The target is a HicB family antitoxin from a type II toxin-antitoxin system of Bacillota, possibly just one domain of the protein. The site considered here spans a helix, several strands and nearby loops, with both acidic and hydrophobic side chains.

Target sequence: MYKDVYIFPAIFDYADDGISIEFPDLPGCLSCASTDEEALYMAQDVLKGFLVCMEKENEEIPKPTPLKDIKEEENQRAVLIEVCVASLREKNKNKFVKKTLSIPYYLNVEAERAGINFSQALQVALKEKLNIN

The starting binder, an antibody Fv: VH: QVQLVESGGGLVQPGRSLRLSCAASGFKISHYAMHWVRQVPGKGLEWVSGIGRFGSHTVYADFVKGRFTIARDNAKNSLFLQMNSLRAEDTALYYCAKNGGFGEKSPRAMVVWGQGTTVTVSS VL: AIQMTQSPSSLSASVGDRVTITCRTSQTVRDKLNWYQQKPGKAPKLLIYDASNLQSGVPSRFSGSGYGTDFTLTISSLQPEDFATYFCQQTRKFRVAFGQGTKVEIK

The two are predicted to dock like this:
Amino acid sequence: MYKDVYIFPAIFDYADDGISIEFPDLPGCLSCASTDEEALYMAQDVLKGFLVCMEKENEEIPKPTPLKDIKEEENQRAVLIEVCVASLREKNKNKFVKKTLSIPYYLNVEAERAGINFSQALQVALKEKLNIN
Amino acid sequence: QVQLVESGGGLVQPGRSLRLSCAASGFKISHYAMHWVRQVPGKGLEWVSGIGRFGSHTVYADFVKGRFTIARDNAKNSLFLQMNSLRAEDTALYYCAKNGGFGEKSPRAMVVWGQGTTVTVSS
Amino acid sequence: AIQMTQSPSSLSASVGDRVTITCRTSQTVRDKLNWYQQKPGKAPKLLIYDASNLQSGVPSRFSGSGYGTDFTLTISSLQPEDFATYFCQQTRKFRVAFGQGTKVEIK
Repeated sequence: MYKDVYIFPAIFDYADDGISIEFPDLPGCLSCASTDEEALYMAQDVLKGFLVCMEKENEEIPKPTPLKDIKEEENQRAVLIEVCVASLREKNKNKFVKKTLSIPYYLNVEAERAGINFSQALQVALKEKLNIN
Repeated sequence: QVQLVESGGGLVQPGRSLRLSCAASGFKISHYAMHWVRQVPGKGLEWVSGIGRFGSHTVYADFVKGRFTIARDNAKNSLFLQMNSLRAEDTALYYCAKNGGFGEKSPRAMVVWGQGTTVTVSS
Repeated sequence: AIQMTQSPSSLSASVGDRVTITCRTSQTVRDKLNWYQQKPGKAPKLLIYDASNLQSGVPSRFSGSGYGTDFTLTISSLQPEDFATYFCQQTRKFRVAFGQGTKVEIK
């Protein structure tokens, strides 16, 4: 049974020119970064994509190794990475939810006069803010 | 059968541009890290650039200095190297290489190589 | 960047000889070191991954060892088809690097 949320330990391996990222339980789940902030983002991104691929291929997702059991070598730090994969699943891409929002009265009047589809306009704005296309 | 085929090499003048292609067959290119590696005849291998699984990150050798761009087109199952501002020292045989993937024993090794495409930068 | 130095640059040996090639790195790469064989006019071929693991289809006369900064590729009994150039490669970093190569000539 596939989960919506996973937590796996990553190894951040520090060198002179950057950080190498790997997941001990997921061979081939690799990335890199220049800073700790970027490393966290890149680790989350690669883990999501890797798990979605495993799910598509009907692969069994392994049980994460407990953080306390991860062996850190010189210049390594173990970091727990949490990801949600539910939004990346094909079966969830066409689901809609309702949101109740407040907007300024003048915007509502002008938007209705122009025939704007509020749901579609919101989706475009959100995709742009999330850098999704 | 797993295969990589490079193309797009040729003779070009310094300062000009060239776009190399690498067509993959027998596997989905999106599932693997991919690399460009070059070799001057009679000399060693020199790593040029790599692109991670799903295109999530790209890295370049220091000598590239912003002149080359690695890209992947998953719909065409192809890898590309856009080479701008070419210099004489960029003359080499350019290989495309595929890393091992998830579920394979060697996810960091270049397990499949193409035969290469020759780039010559000369006046 | 991690510097890779192979020794020797070239060697000549007879069929049946034991051949040893070394690779030294400027920083630890732990066990993340691969060996490739390249025959004239051909693309490189993976022999050994992660210091000591034999790639599928590679003859058992090839072996690798090492950890940290010093690594060895050994051919236990050199065969005529082993005429080639051998390269080490570190993969501790996604930004990989190759050694300069060792040419093995059979005499």

Residues are numbered sequentially along each chain, not by an antibody scheme. Binder residues are marked heavy or light; all others are the target's. Every structure and effect on binding here is a computed estimate, not a measurement. Each trial is made from, and compared with, the working design, the best so far.

Problem: Does heavy S56T make the binder–target association less stable?

Solution: No, predicted stability is about the same. The starting design has no reliable placement on the target. With threonine's extra methyl group in CDR-H2, heavy Thr56 rests against target Val46 and Phe50, but this brings no clear advantage and is not kept.

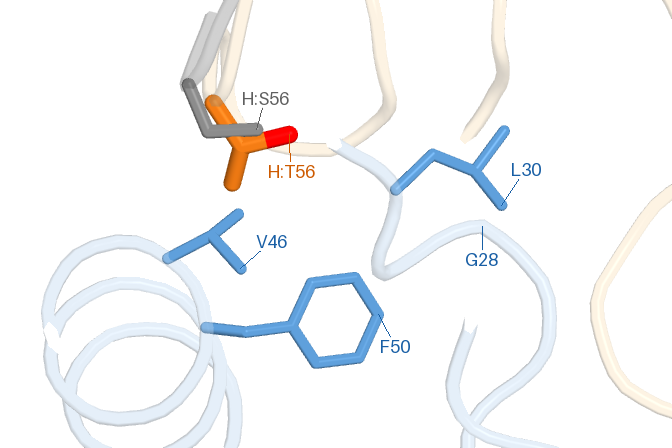
Heavy S56T near target Val46 and Phe50, with the old binder overlaid on the new pose, the old side chain gray, the new one orange and target residues blue. Here and below, any dashes link polar atoms that lie close in one sampled model; the text follows the consensus of the predictions, so the two can differ.

Problem: Do heavy G101K, heavy R108G and light R92M improve complementarity at the interface?

Solution: No, predicted binding worsens. These substitutions add a lysine and remove two arginines in CDR-H3 and CDR-L3. Neither version docks convincingly, so contacts cannot explain the decline. The starting design stays.

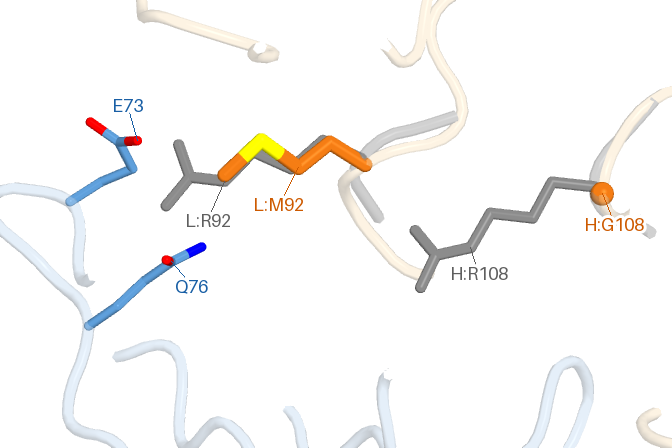
Light R92M and heavy R108G with target Glu73 and Gln76, the old binder overlaid on the new pose.

Problem: I only have budget for variants that improve binding. Does heavy H31R qualify?

Solution: It qualifies; predicted binding goes up. With histidine at this CDR-H1 position, the binder has no settled pose. Heavy Arg31 lies against target Glu57 and forms a salt bridge with it, so a long, reliably positive side chain probably helps anchor the antibody. This becomes the working design.

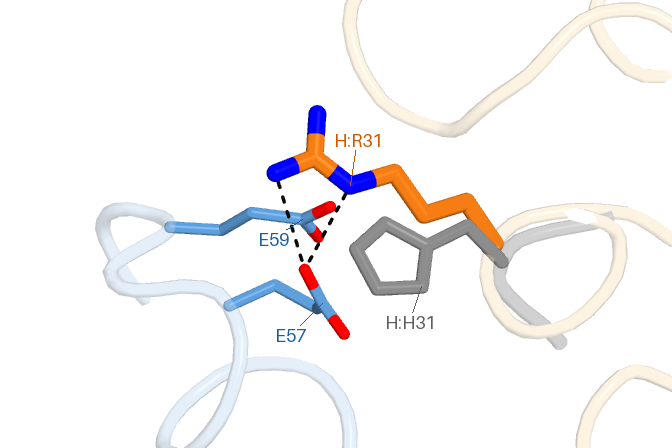
Heavy H31R near target Glu57 and Glu59, the old binder overlaid on the new pose.

Problem: Do heavy K28R, heavy R53S, heavy F54S and light F94E make the association less stable?

Solution: Yes, it is predicted to become less stable. In the working design, heavy Lys28 pairs with target Glu57, heavy Arg53 with Glu59 while touching Phe50, heavy Phe54 packs against Gly49, and light Phe94 against Leu30 and Ser31. The variant loses its defined pose and is discarded. Replacing two aromatic rings with polar groups may be costly, but no substitution is isolated.

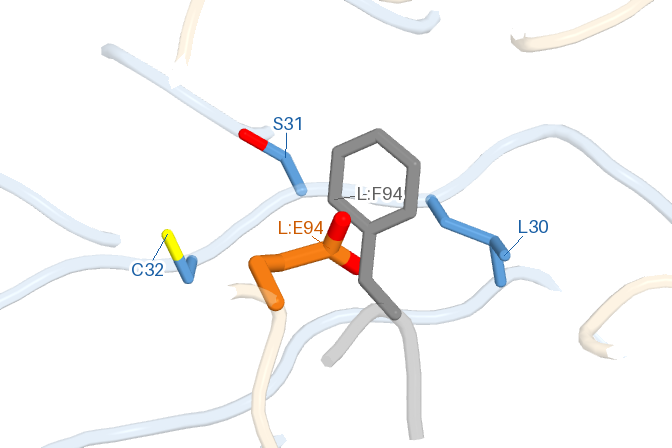
Light F94E beside target Leu30, Ser31 and Cys32.

Problem: Does heavy S30G improve complementarity with the target?

Solution: No, predicted binding worsens sharply. Heavy Ser30 only grazes target Glu57, yet with glycine the binder's placement becomes uncertain. So small a contact does not explain the loss; perhaps glycine loosens the CDR-H1 backbone next to heavy Arg31. Serine stays.

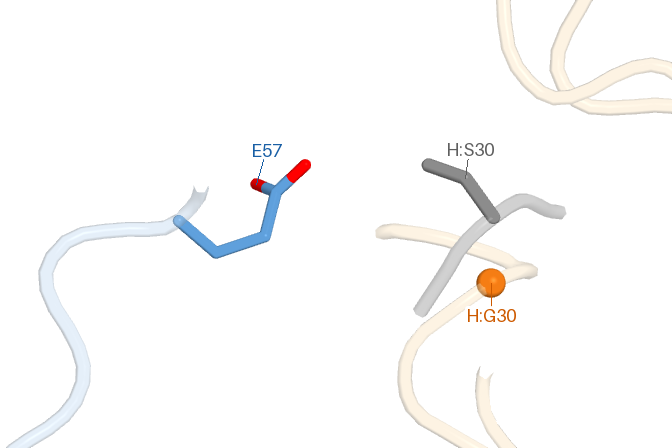
Heavy S30G near target Glu57.

Problem: If only improved binders are worth making, does heavy G52F qualify?

Solution: It does; binding is expected to rise. Heavy Gly52 in CDR-H2 has no lasting contact, whereas phenylalanine covers target Leu30, Ser31 and Cys32. The binder shifts, bringing heavy Arg31 against Cys53 and letting light Arg92 hydrogen-bond to the Tyr14 backbone. Heavy Arg53 loses its salt bridge to Glu59, and heavy His57 trades hydrogen bonds to Ser31 and Asp45 for packing on Cys32. Filling empty space with a ring apparently outweighs those losses, and the substitution is kept.

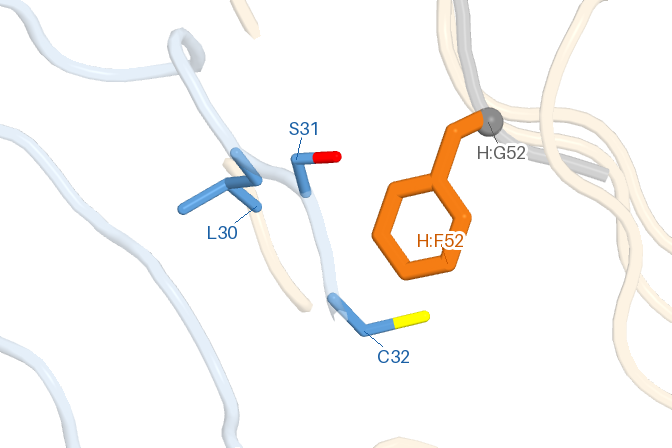
Heavy G52F with target Leu30, Ser31 and Cys32, the old binder overlaid on the new pose.

Problem: Do heavy R31Q, heavy F54M and light R30K destabilize the association?

Solution: Yes, the predicted loss is large. Neutral heavy Gln31 still touches target Glu57, but the salt bridge and Cys53 contact are gone. Heavy Met54 keeps Gly49 and loses Phe50. In CDR-L1, light Arg30 reaches Asp13, Glu73, Gln76 and the Glu74 backbone, while lysine engages only Glu73. Light Arg92 and light Lys93 also lose polar contacts. Any of the substitutions could contribute, and none is kept.

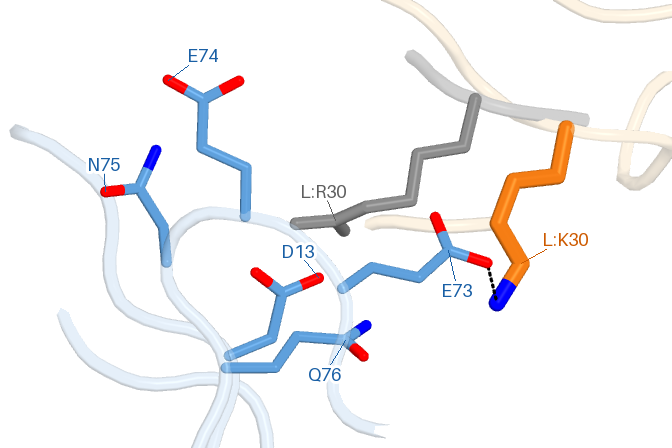
Light R30K among target Asp13, Glu73, Glu74 and Gln76.

Problem: Does light K93R improve complementarity at the interface?

Solution: No, predicted binding is essentially unchanged. Light Lys93 in CDR-L3 touches target Ala15 and Asp17 and pairs with Asp16. Arginine instead forms salt bridges with Asp13 and Asp17, and hydrogen-bonds to Ser20 and the backbone of Asp13 and Gly18. As the pose moves, however, light Arg30 gives up Asp13, Glu74 and Gln76 for Glu22. Gains and losses seem to cancel, so the working design stays.

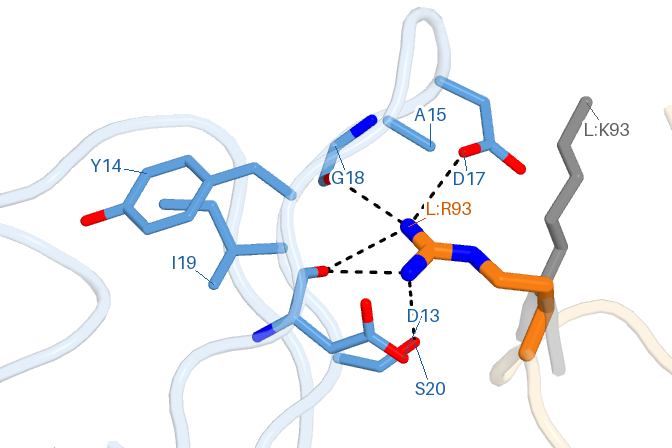
Light K93R with target Asp13, Asp17, Gly18 and Ser20.

Problem: My budget covers only gains in binding. Does the combination of heavy G55S, light K32Y and light K93R qualify?

Solution: It qualifies; computed binding goes up. Heavy Ser55 brushes target Asp45, and light Tyr32 packs against and hydrogen-bonds to Glu22, where neither old residue held a contact. Light Arg93 again pairs with Asp13 and Asp17, and light Arg30 moves to Glu22. Since light K93R alone was neutral, the gain probably needs at least one of the others, with tyrosine the more visible candidate. All three are carried forward.

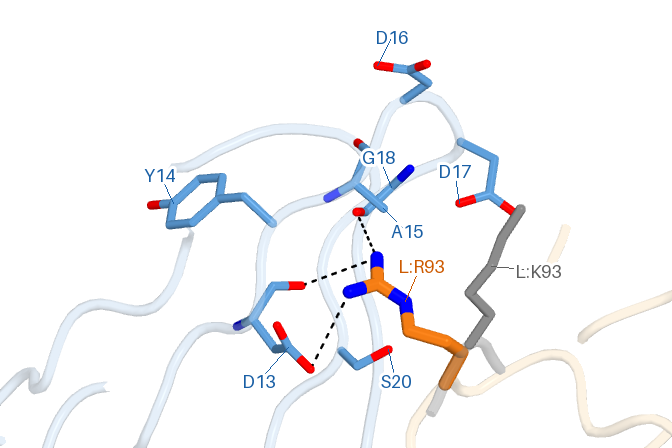
Light K93R with target Asp13, Asp16, Asp17 and Gly18.

Problem: Do heavy R31S, heavy R108L, light R92I and light R95K make the association less stable?

Solution: Yes, much less stable in the prediction. The replaced arginines form salt bridges with target Glu57, Glu22, Asp13 and Asp17, respectively, and all are lost as the binder shifts. Heavy Ser31 just reaches Cys53, heavy Leu108 retains Leu30, and light Ile92 skims Asp13 and Ser20. Light Lys95, though still positive, holds no contact. Lost charge pairing is a likely collective cause, and the variant is dropped.

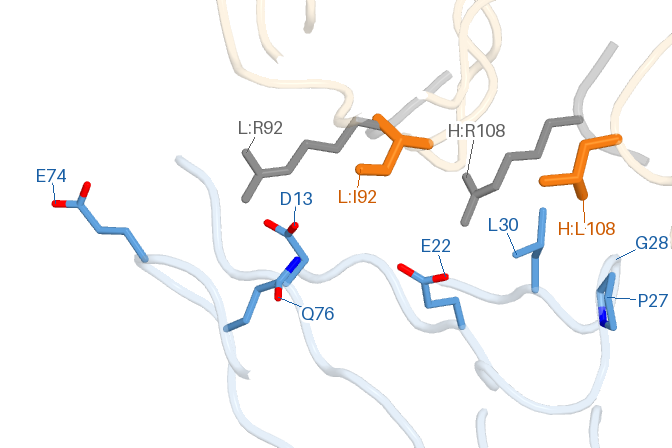
Heavy R108L and light R92I with target Asp13, Glu22 and Leu30.

Problem: Do heavy S56D, heavy F102M and heavy G103M improve complementarity?

Solution: Yes, modelled binding improves. Heavy position 56 stays clear of the target with either residue. In CDR-H3, heavy Met102 preserves phenylalanine's contacts with target Phe50, Cys53 and Met54, while heavy Met103 adds packing on Phe50 and Met54 where glycine offered none. Flexible, nonpolar methionines plausibly suit this hydrophobic helix face, though their separate effects are unknown. The set joins the working design, despite some lost packing by heavy Arg31 and heavy Arg53.

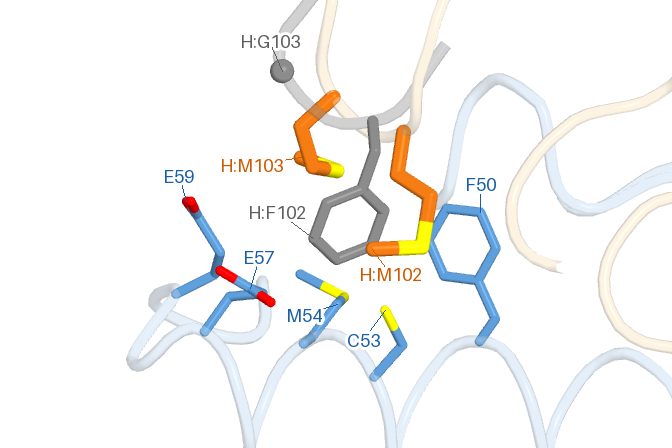
Heavy F102M and heavy G103M with target Phe50, Cys53 and Met54.

Problem: I can afford only variants that bind better. Does one with heavy H57F, light R92L, light R93N and light F94I qualify?

Solution: It doesn't; predicted binding falls steeply. Beforehand, heavy His57 hydrogen-bonds to the target Cys32 backbone and touches Met42. Light Arg92 pairs with Asp13, light Arg93 with Asp13 and Asp17, and light Phe94 lies along Asp17 to Ser20 and Cys32. Afterward, no dependable pose remains. Stripping charge and an aromatic ring from CDR-L3 may be responsible, as may the lost histidine hydrogen bond. Nothing is kept.

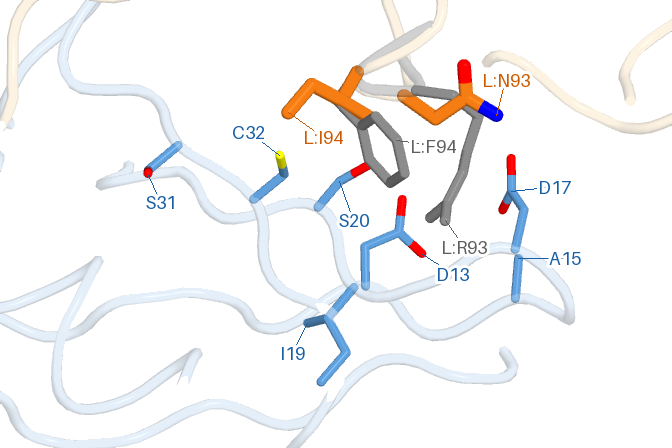
Light R93N and light F94I near target Asp13, Asp17 and Ser20, the variant overlaid on the earlier pose.

Problem: Does light R92V make the association less stable?

Solution: Yes, predicted stability drops. Light Arg92 forms a salt bridge with target Asp13, whereas short, uncharged valine scarcely reaches Asp13 and Ser20. Neighboring contacts rearrange, and heavy Arg31 and heavy Arg53 lose some packing. This single substitution suggests that charge and reach matter here, consistent with the poorer combinations containing methionine, isoleucine or leucine at this position. Arginine stays.

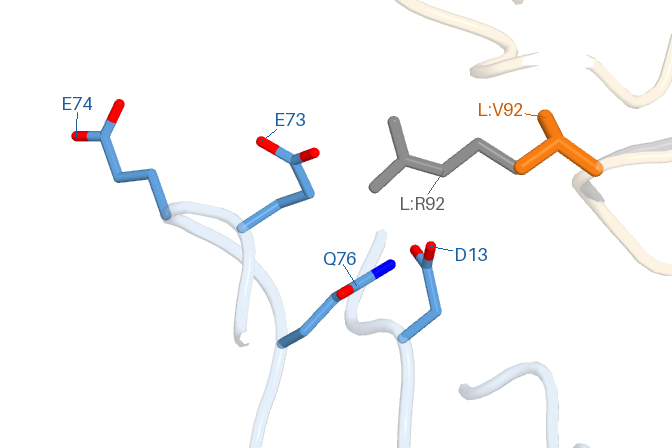
Light R92V near target Asp13, Glu73 and Glu74.

Problem: Do heavy Y32H, heavy R53G, heavy H57N and heavy P107A improve complementarity?

Solution: Yes, binding is predicted to improve. Heavy position 32 has no stable contact either way. Heavy Gly53 gives up arginine's hold on target Gly28 and Phe50 and just grazes Val46. Heavy Asn57 keeps the Cys32 backbone hydrogen bond and Met42 contact, and adds a hydrogen bond to Ser31. Heavy Ala107 touches Pro27 and Gly28 more lightly than proline does. Meanwhile, heavy Met103 gains packing on Pro62 and a backbone hydrogen bond with Pro27, although light Arg93 loses its bonds to Asp17 and Ser20. Smaller side chains may let CDR-H3 settle closer, but credit cannot be divided. All four are kept.

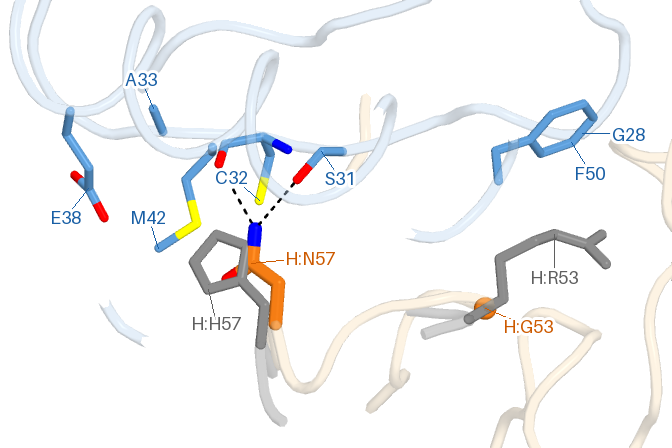
Heavy H57N and heavy R53G with target Gly28, Ser31, Cys32, Met42 and Phe50.

This last variant is the overall best, predicted to bind far better than the start and with a confidently modelled interface. It carries heavy H31R, Y32H, G52F, R53G, G55S, S56D, H57N, F102M, G103M and P107A, plus light K32Y and K93R.

Final design: VH: QVQLVESGGGLVQPGRSLRLSCAASGFKISRHAMHWVRQVPGKGLEWVSGIFGFSDNTVYADFVKGRFTIARDNAKNSLFLQMNSLRAEDTALYYCAKNGGMMEKSARAMVVWGQGTTVTVSS VL: AIQMTQSPSSLSASVGDRVTITCRTSQTVRDYLNWYQQKPGKAPKLLIYDASNLQSGVPSRFSGSGYGTDFTLTISSLQPEDFATYFCQQTRRFRVAFGQGTKVEIK

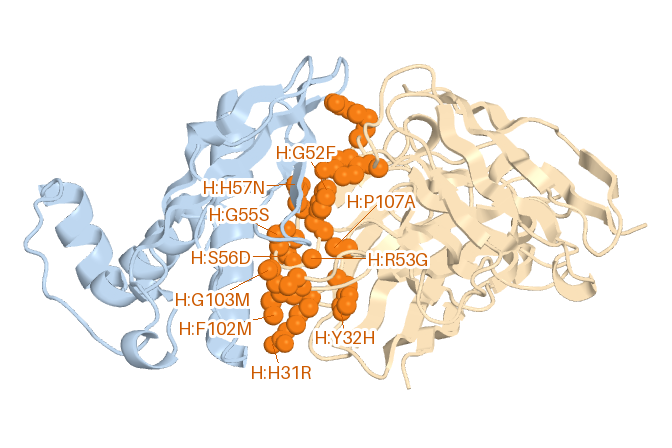
The final complex, target pale blue and binder pale orange, with side chains that differ from the start shown as orange spheres.

The predictions favor a binder that covers this target's hydrophobic surface and meets its acidic residues with arginine. Heavy Phe54, Met102 and Met103 supply nonpolar bulk around target Phe50, Cys53 and Met54. Heavy Phe52 lays a ring over Leu30 to Cys32, and light Phe94 over Gly18 to Ser20. Heavy Arg31 pairs with Glu57, heavy Arg108 with Glu22, light Arg30 with Glu22 and Glu73, light Arg92 and Arg93 with Asp13, and light Arg95 with Asp17. Hydrogen-bonding side chains complete the fit: heavy Asn57 at Ser31 and Cys32, light Tyr32 at Glu22, and light framework Tyr67 at Glu73.

Single substitutions most directly support heavy Arg31, heavy Phe52 and light Arg92, and warn against glycine at heavy position 30. The combinations suggest avoiding neutral replacements for the salt-bridging arginines, or replacing heavy Phe54 and light Phe94.